# Antibody substitutions against a Slackia Se/S carrier-like domain

The target was the putative Se/S carrier protein-like domain-containing protein from Slackia heliotrinireducens.

Target sequence: MKLFKRSEGTKETLFVTFDTTTDALSFKAHAQSLGLEGKLGMIPRSLSADCGMAWEEPDRNEERLVEAIRSEGEGCHGPHRI

Starting Fv, with heavy (HC) and light (LC) chains each numbered sequentially: VH: QVQLQESGPGLVAPSQSLSITCTVSGFSLTIRRVNWVRQPPGKGLEWLGMIDKGGSTTYNSALKSRLSISKDNSKSQVFLKMNSLHTDDTARYYCARIVAGAFLYWGQGTTLTVSS VL: DIVLTQSPASLSASVGETVTITCRASGNLNGVVAWYQQKQGKSPQLLVYSASYLADGVPSRFSGSGSGTQYSLKINSLQPEDFGSYYCQHYKNRRATFGGGTKLEIK

Computed backbone of the complex, before any changes:
Amino acid sequence: MKLFKRSEGTKETLFVTFDTTTDALSFKAHAQSLGLEGKLGMIPRSLSADCGMAWEEPDRNEERLVEAIRSEGEGCHGPHRI
Amino acid sequence: QVQLQESGPGLVAPSQSLSITCTVSGFSLTIRRVNWVRQPPGKGLEWLGMIDKGGSTTYNSALKSRLSISKDNSKSQVFLKMNSLHTDDTARYYCARIVAGAFLYWGQGTTLTVSS
Amino acid sequence: DIVLTQSPASLSASVGETVTITCRASGNLNGVVAWYQQKQGKSPQLLVYSASYLADGVPSRFSGSGSGTQYSLKINSLQPEDFGSYYCQHYKNRRATFGGGTKLEIK
């Protein structure tokens, strides 16, 4: 039977939200050092946070994204699906 | 290994002040936040406040006139002070560290009894 | 400020049963929800974060779900060690809020 998400190549996206702009920039540097493919952009309307930016990451990288969040952790939240 | 440990006076009279110390190890207060949470006997958890890496604080709005959180980075200690104690302030007091919006690490807690 | 309302406030169940605990919010939580187990006399222990991610070492019989203003913790096949209190929690704007708790008693 099919699992909840596709294997590789999915277009589904995950978001990370932040307490501050400084937290967002720190997370960007950390995520890039871990080889994540995402980017900072404007926070989607369906999410809200103190920082107006969110990190957008392809769903295929979920495990690495979770690790990045846990290792930086303090001012970042998620992953979020919309 | 991340650890937090609370120490406090145990018993304090009403109208006096509380001072509780959270001693941390396995992480630096120069890069991490610490939060305070309390729990009255037989009741739920109540968030009290936090201090961030730069020393900026945020408090529970109902209690902020009586709360003060400070720290000494070089001693790895965070301090909770509460003035004008009531018997309602009888509780177990925890310090805790947030990760991804959740409290992953908790101290064992220290019990404060406010009684004549 | 966001208010979290847990239900039920208490429940009794037998070993092997499945139970669900609900956390309702006065506003959108955007999936920033954690669940804790607290055994009598002990510190809370994290079970679930970001609505549905299990903390390390948490048995797979625990699961979290939900979105928007309603979230749930499900415990499949209850074990004797699962009795205790359960709390939901939300975090926003450097502030945390806890639900009122659910006391789970094993028959």

All structures and changes in binding described here were predicted by computation, not measured.

## Round 1: LC A55→E

LC A55→E was predicted to strengthen binding and became the reference. The alanine in CDR-L2 had made no steady contact, whereas the longer, negatively charged glutamate formed a salt bridge with target R70. Neighbouring LC D56 gave up its own bridge to that arginine, and LC N93 stopped resting against target D50. The gain suggested that position 55 was the better place from which to pair with the arginine.

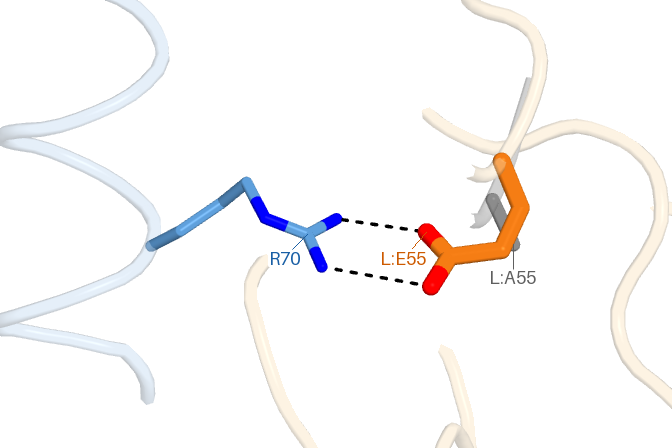
LC A55→E beside target R70, with the old side chain in gray, the new one in orange and the target in blue. The close-ups each come from a single predicted structure, whose polar contacts are dashed; only those that persist from model to model count as bonds in the text.

## Round 2: HC R32→H / LC Y53→N

With HC R32→H / LC Y53→N, predicted affinity was essentially unchanged, and the reference stayed. In CDR-H1, histidine traded the arginine's hydrogen bonds to the backbone of target S71 and E72 for one to E74. In CDR-L2, asparagine lost the tyrosine's contacts with target E62 and V66 but stayed against P79 and bonded to its backbone. LC N30 also lost its bond to target S48. The new polar contacts may have roughly offset the losses.

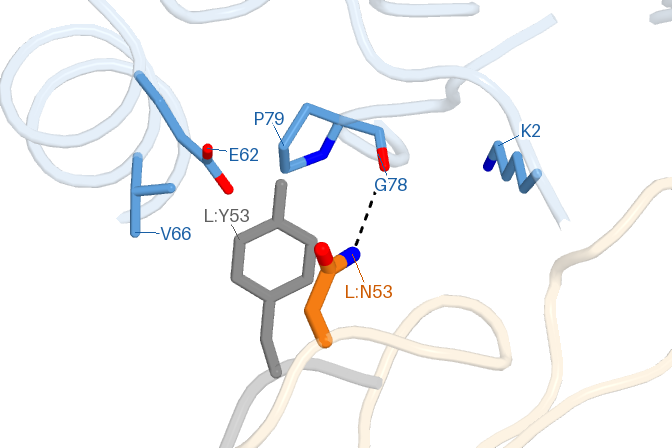
LC Y53→N with target K2, E62, V66, G78 and P79.

## Round 3: LC V32→Y

Predicted affinity was lower with LC V32→Y, which was set aside. The CDR-L1 valine had leaned on target H77. Tyrosine kept that contact, reached H80, and hydrogen-bonded to T17 and the S48 backbone.

The larger ring apparently came at a cost elsewhere. LC N30 lost its own bond to target S48, LC S50 switched from the backbone of target G78 to that of P79, and HC R32 no longer lay against target E74.

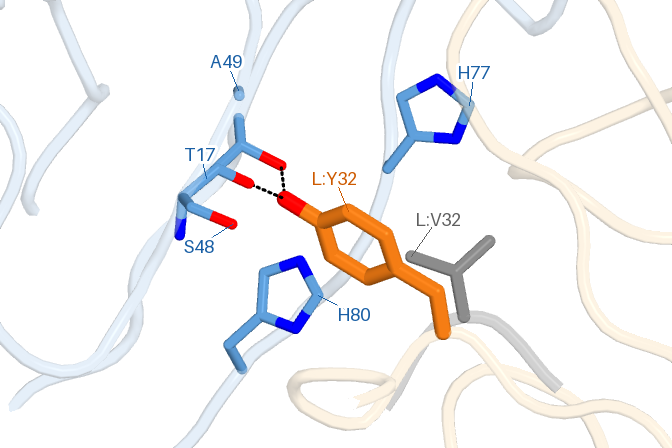
LC V32→Y with target T17, S48, A49, H77 and H80.

## Round 4: HC G101→R / LC Y53→F

HC G101→R / LC Y53→F was predicted to weaken binding greatly and was rejected. The variant could not be placed reliably on the target, so only the old contacts offered clues. The CDR-H3 glycine had grazed target G73, C76 and H77, where an arginine might not fit. Phenylalanine at LC 53 lacked the hydroxyl for bonding to target E62, although round 2 had tolerated losing that bond, making the glycine substitution the likelier cause.

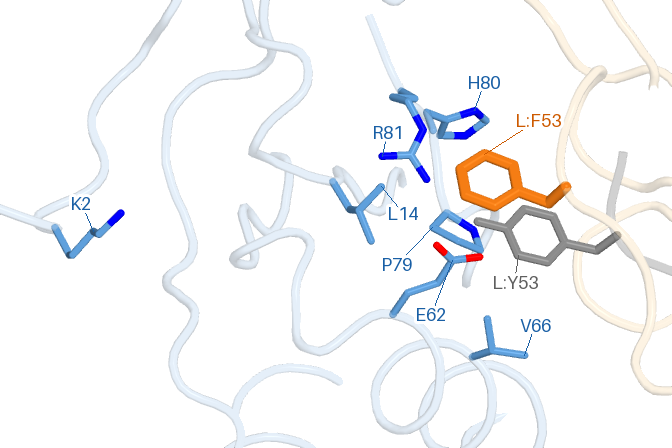
LC Y53→F with nearby target residues including E62, V66 and P79.

## Round 5: HC R33→Y / HC G101→N / LC L54→K / LC Y91→L

Predicted affinity was far lower for HC R33→Y / HC G101→N / LC L54→K / LC Y91→L, and the reference was kept. No dependable binding arrangement emerged. Tyrosine could not reproduce the salt bridge from HC R33 to target E74, leucine removed the LC Y91 ring that had lain against target H77, and HC 101 again acquired a side chain. LC L54 had made no steady contact. The blame could not be divided among these substitutions.

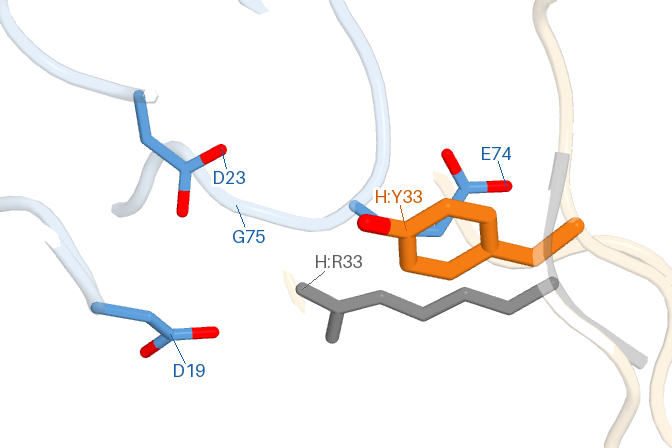
HC R33→Y with target D19, D23, E74 and G75.

## Round 6: HC I31→L / LC S50→Q

HC I31→L / LC S50→Q left predicted affinity about level and was not adopted. Leucine, like isoleucine, only brushed target E74. In CDR-L2, glutamine preserved the serine's bond to the target G78 backbone and reached farther to bond with P79 and H80. Meanwhile, HC R32 lost its bond to target S71, and LC N30 and V32 lost their packing against target S48 and H77, respectively. These losses may have cancelled the gains.

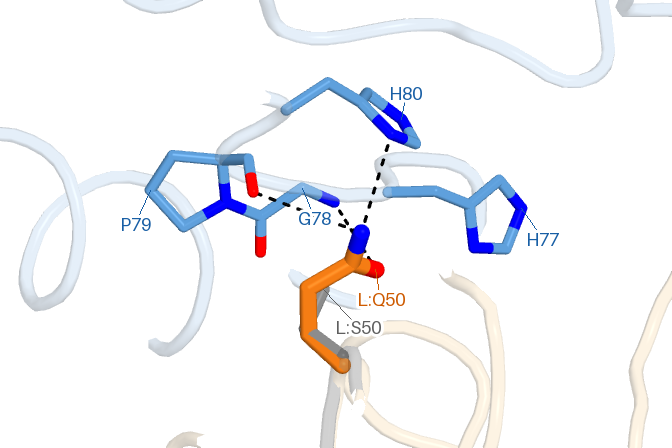
LC S50→Q with target H77, G78, P79 and H80.

## Round 7: HC A100→H

The single substitution HC A100→H was predicted to weaken binding, so alanine stayed. That CDR-H3 residue had formed a backbone-to-backbone hydrogen bond with target G73. Histidine instead lay against target V66, I69 and R70 and bonded to the R70 backbone, while LC N93 regained contact with target D50. A small side chain probably let the main chains approach closely, a fit that the added packing did not make up for.

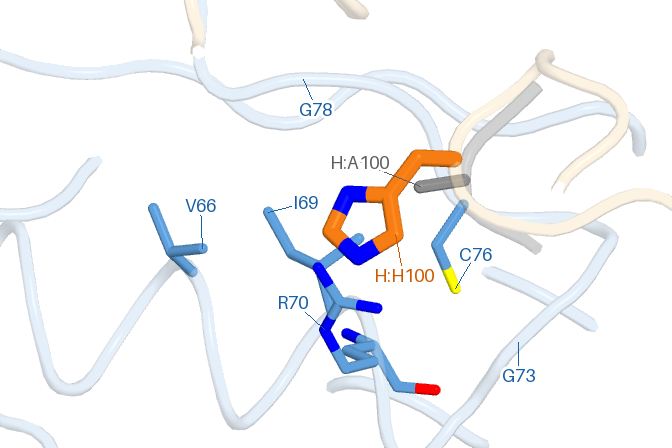
HC A100→H with nearby target residues including V66, I69, R70 and G73.

## Round 8: HC L104→F / LC R94→M

Predicted affinity was higher with HC L104→F / LC R94→M, and this variant became the reference. The direct contacts explained little. Phenylalanine in CDR-H3 only skimmed target R70, as leucine had, and methionine in CDR-L3 came lightly against target D19 and T20, where arginine had made no steady contact.

Elsewhere, HC R33 gained a salt bridge with target D23, HC V99 settled against target G73, and LC D56 recovered its bridge to target R70, although LC N30 lost packing against target S48. The benefit may have been indirect and could not be assigned to either substitution.

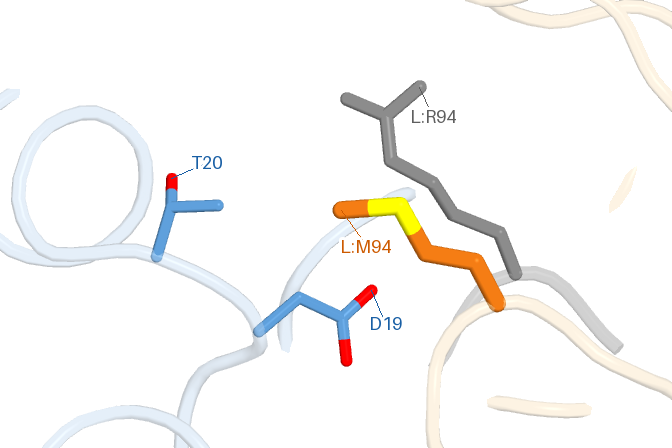
LC R94→M beside target D19 and T20.

## Round 9: HC I31→F / LC Y49→F

HC I31→F / LC Y49→F made no appreciable difference to predicted affinity, and the reference held. HC 31 remained marginal to target E74, while framework residue LC 49 stayed in light contact with target V66 and R70 and also grazed G78. The LC L54 backbone gained a bond to target R70, but LC D56 came near the like-charged target E67. Both substituted positions appeared peripheral.

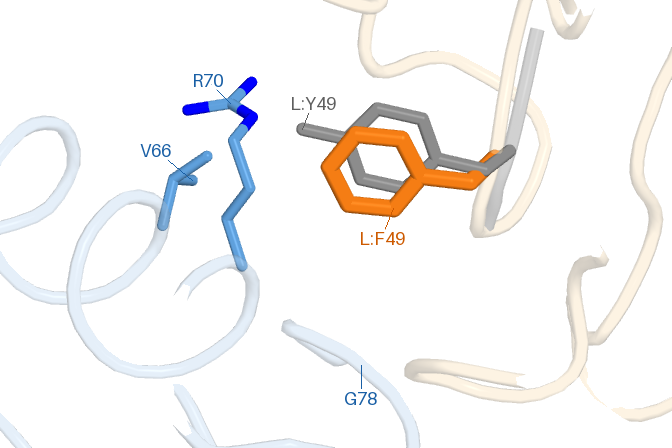
LC Y49→F with target V66, R70 and G78.

## Round 10: HC R32→H / HC G101→S / LC S50→R / LC Y91→D

The combination HC R32→H / HC G101→S / LC S50→R / LC Y91→D was predicted to weaken binding sharply and was discarded. Its position on the target was uncertain. HC H32 had been tolerated in round 2, which pointed toward the other substitutions. Aspartate replaced an LC Y91 that had packed against target H77 and bonded to D19, potentially setting acid against acid. The larger residues at HC 101 and LC 50 might also have crowded the target's C76–G78 stretch.

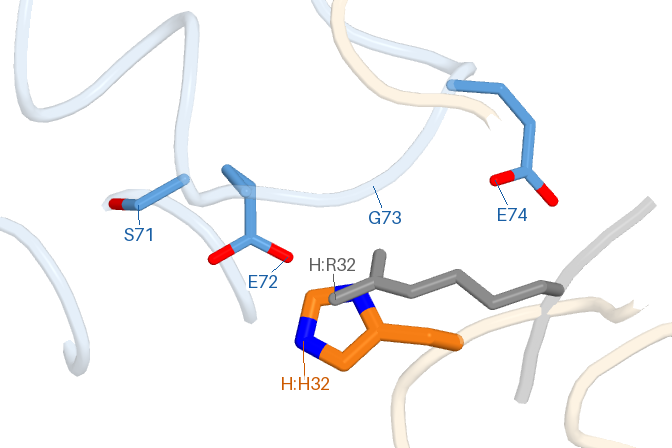
HC R32→H with target S71, E72, G73 and E74.

## Round 11: LC V32→Y

On the round 8 reference, LC V32→Y left predicted affinity much the same and was not retained. Tyrosine again extended the valine's contact with target H77 to H80 and bonded to T17 and the S48 backbone. This time the only loss was the LC N30 backbone bond to target H80. The same substitution had been unfavorable in round 3, so its value seemed to depend on what it displaced.

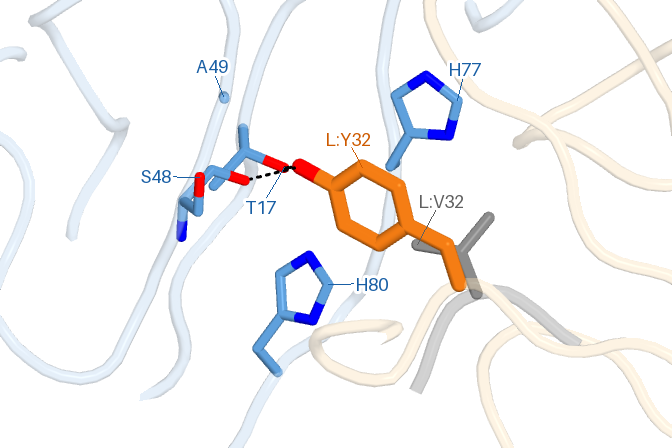
LC V32→Y among target T17, S48, A49, H77 and H80.

## Round 12: HC R33→K / HC V99→A / HC G101→R / LC N30→D

For HC R33→K / HC V99→A / HC G101→R / LC N30→D, predicted affinity was much lower, and the reference stood. No reliable complex was obtained. Lysine kept the charge of HC R33 but lacked the broad guanidinium group that had bridged target D19, D23 and E74. Alanine shortened a side chain that had covered target R70 and G73, and aspartate added charge where the LC N30 backbone had bonded to target H80. Any of these, or the loss of HC G101, could have contributed.

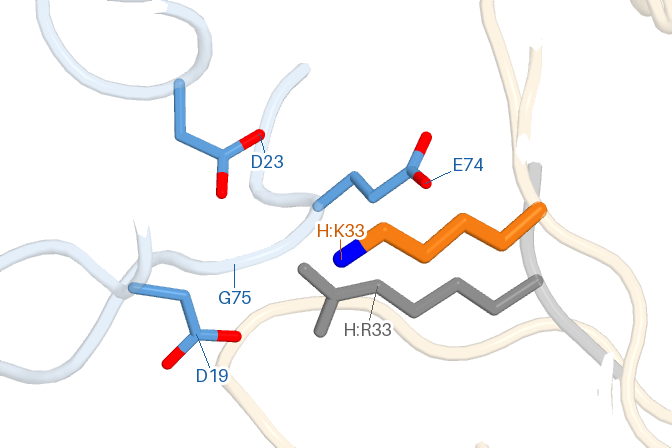
HC R33→K with target D19, D23, E74 and G75.

## Round 13: HC I31→S

HC I31→S was predicted to leave binding about as it was, so isoleucine remained. Both side chains made only glancing contact with target E74. Together with the leucine and phenylalanine tried earlier, serine suggested that neither size nor polarity mattered much at this edge of CDR-H1.

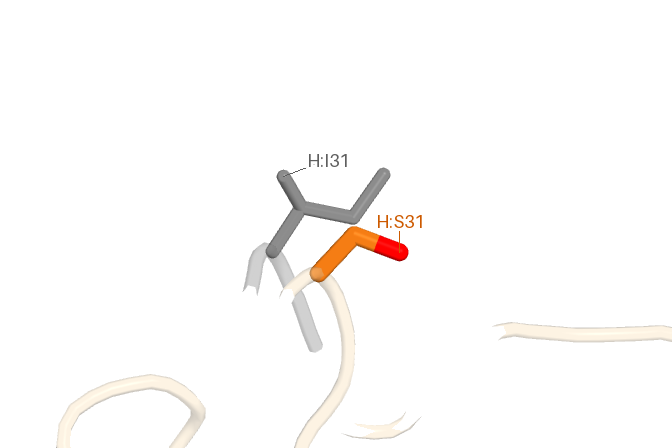
HC I31→S, with no target residue close enough to be drawn.

## Round 14: HC R32→I / LC S50→E

Predicted affinity was far lower after HC R32→I / LC S50→E, and the pair was dropped. The variant had no well-defined placement on the target. Isoleucine could not supply the side-chain hydrogen bond that HC R32 had donated to the target S71 backbone. Glutamate put a charge where LC S50 had met the target G78 backbone. Since the similarly sized glutamine had been tolerated, charge was a more plausible problem than bulk, though neither substitution was tested alone.

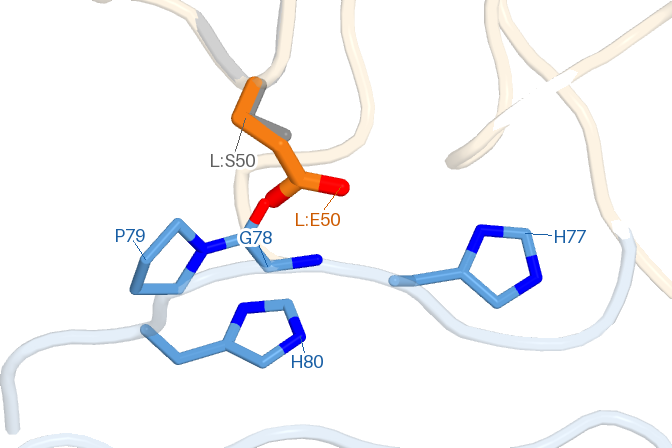
LC S50→E, laid onto the earlier design's pose, with target H77, G78, P79 and H80.

## Round 15: LC V32→Y / LC Y53→R / LC M94→R / LC A96→G

LC V32→Y / LC Y53→R / LC M94→R / LC A96→G was predicted to strengthen binding and became the reference. LC Y32 kept the packing against target H77 and added a bond to T17. LC R53 replaced the hydrogen bond to target E62 with a salt bridge and bonded to the P79 backbone, though it lost V66 and approached the like-charged R81.

Neither LC R94 nor G96 contacted the target steadily, but nearby LC K92 gained a salt bridge with target D50 and the LC N93 backbone bonded to target D19, perhaps because CDR-L3 had shifted. LC N30 regained packing against target S48. HC R33 lost its bridges to target D19 and D23, and HC V99 left target G73. The improvement belonged to the set as a whole.

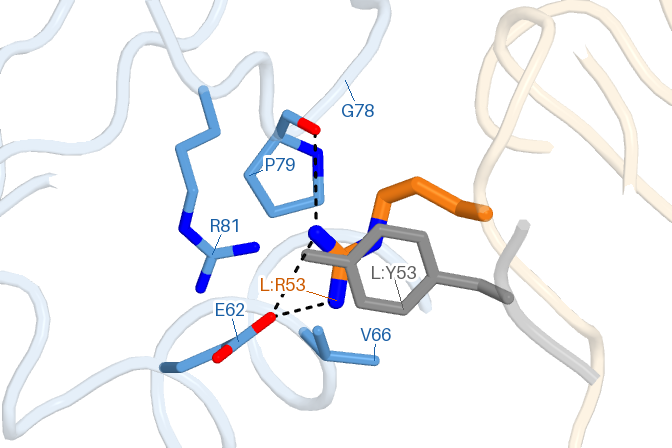
LC Y53→R with target E62, V66, G78, P79 and R81.

## Round 16: HC G101→R / HC Y105→N

HC G101→R / HC Y105→N was predicted to weaken binding severely and was not carried forward. Again, the complex could not be modelled with confidence. HC Y105 had only brushed target R70, while HC G101 had lain beside target C76 and H77. Every variant replacing this glycine had fared badly, suggesting a need for its small size or backbone flexibility, although other substitutions had always accompanied the change.

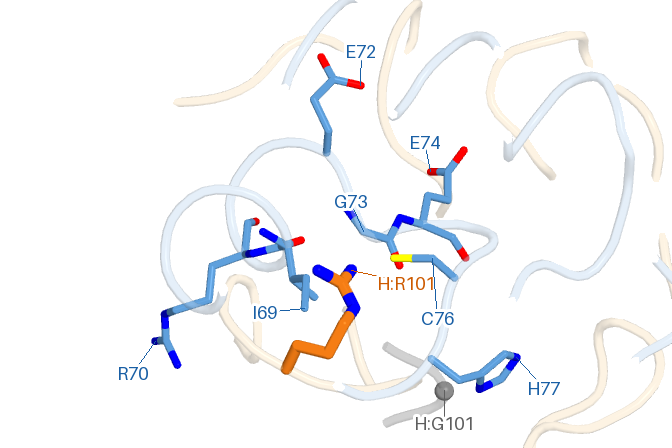
HC G101→R, laid onto the earlier design's pose, with target residues including G73, C76 and H77.

## Round 17: HC I31→S / LC R53→Y

With HC I31→S / LC R53→Y, predicted affinity held roughly steady, and the reference was retained. HC 31 still only grazed target E74. The restored LC tyrosine hydrogen-bonded to target E62 and packed against V66 and P79, giving up the salt bridge but avoiding target R81. Since HC I31→S had been neutral alone, arginine at LC 53 was probably not the sole source of the round 15 gain.

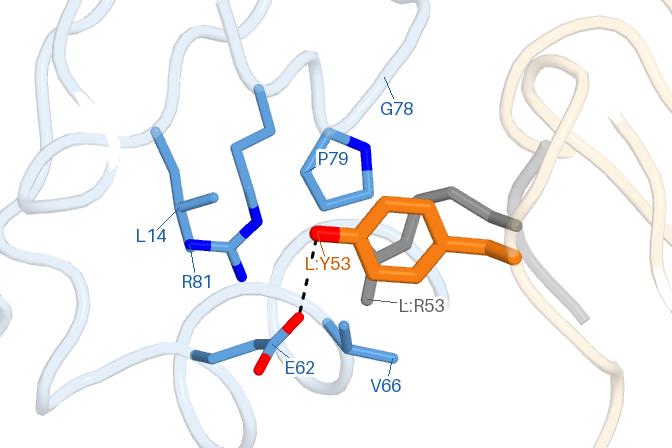
LC R53→Y with nearby target residues including E62, V66, P79 and R81.

## The resulting design

The best design overall came from round 15. It differed from the start by HC L104→F / LC V32→Y / LC Y53→R / LC A55→E / LC A96→G. Its predicted affinity was far higher than the starting antibody's, with moderate confidence in the modelled interface.

Final sequence: VH: QVQLQESGPGLVAPSQSLSITCTVSGFSLTIRRVNWVRQPPGKGLEWLGMIDKGGSTTYNSALKSRLSISKDNSKSQVFLKMNSLHTDDTARYYCARIVAGAFFYWGQGTTLTVSS VL: DIVLTQSPASLSASVGETVTITCRASGNLNGYVAWYQQKQGKSPQLLVYSASRLEDGVPSRFSGSGSGTQYSLKINSLQPEDFGSYYCQHYKNRRGTFGGGTKLEIK

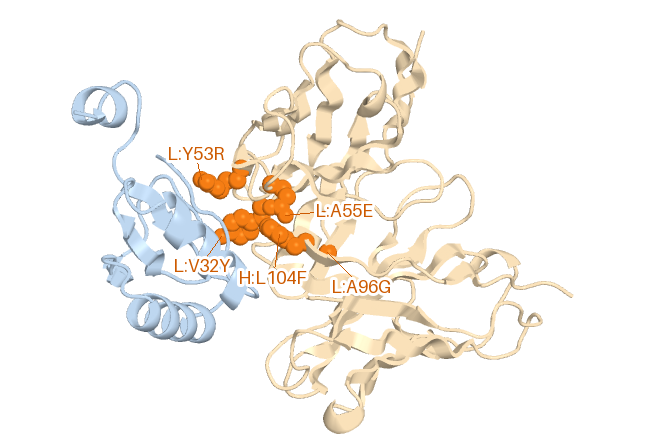
The final complex, with the target in pale blue, the binder in pale orange and side chains that differ from the start as orange spheres.

## What the predictions favored

The clearest preference was for an acid at LC 55 to pair with target R70, with hydrophobic HC V99 and F104 lying against the same arginine. The target's acids were met by basic residues: HC R32 at E72, HC R33 at E74 and LC K92 at D50. At LC 53, either arginine or tyrosine served to engage target E62 and P79.

Along the target's G73–H80 loop, the predictions favored alanine at HC 100, glycine at HC 101 and a neutral hydrogen-bonding residue at LC 50. Tyrosine at LC 32 could reach target T17 and H77, but its value depended on the surrounding sequence. HC 31 tolerated varied side chains.

The predictions argued against bulk at HC 100 and against extra contacts that displaced existing backbone hydrogen bonds. Replacing HC G101, HC R33 or LC Y91, or placing a charge at LC 50, also looked best avoided, though that evidence came only from combined substitutions.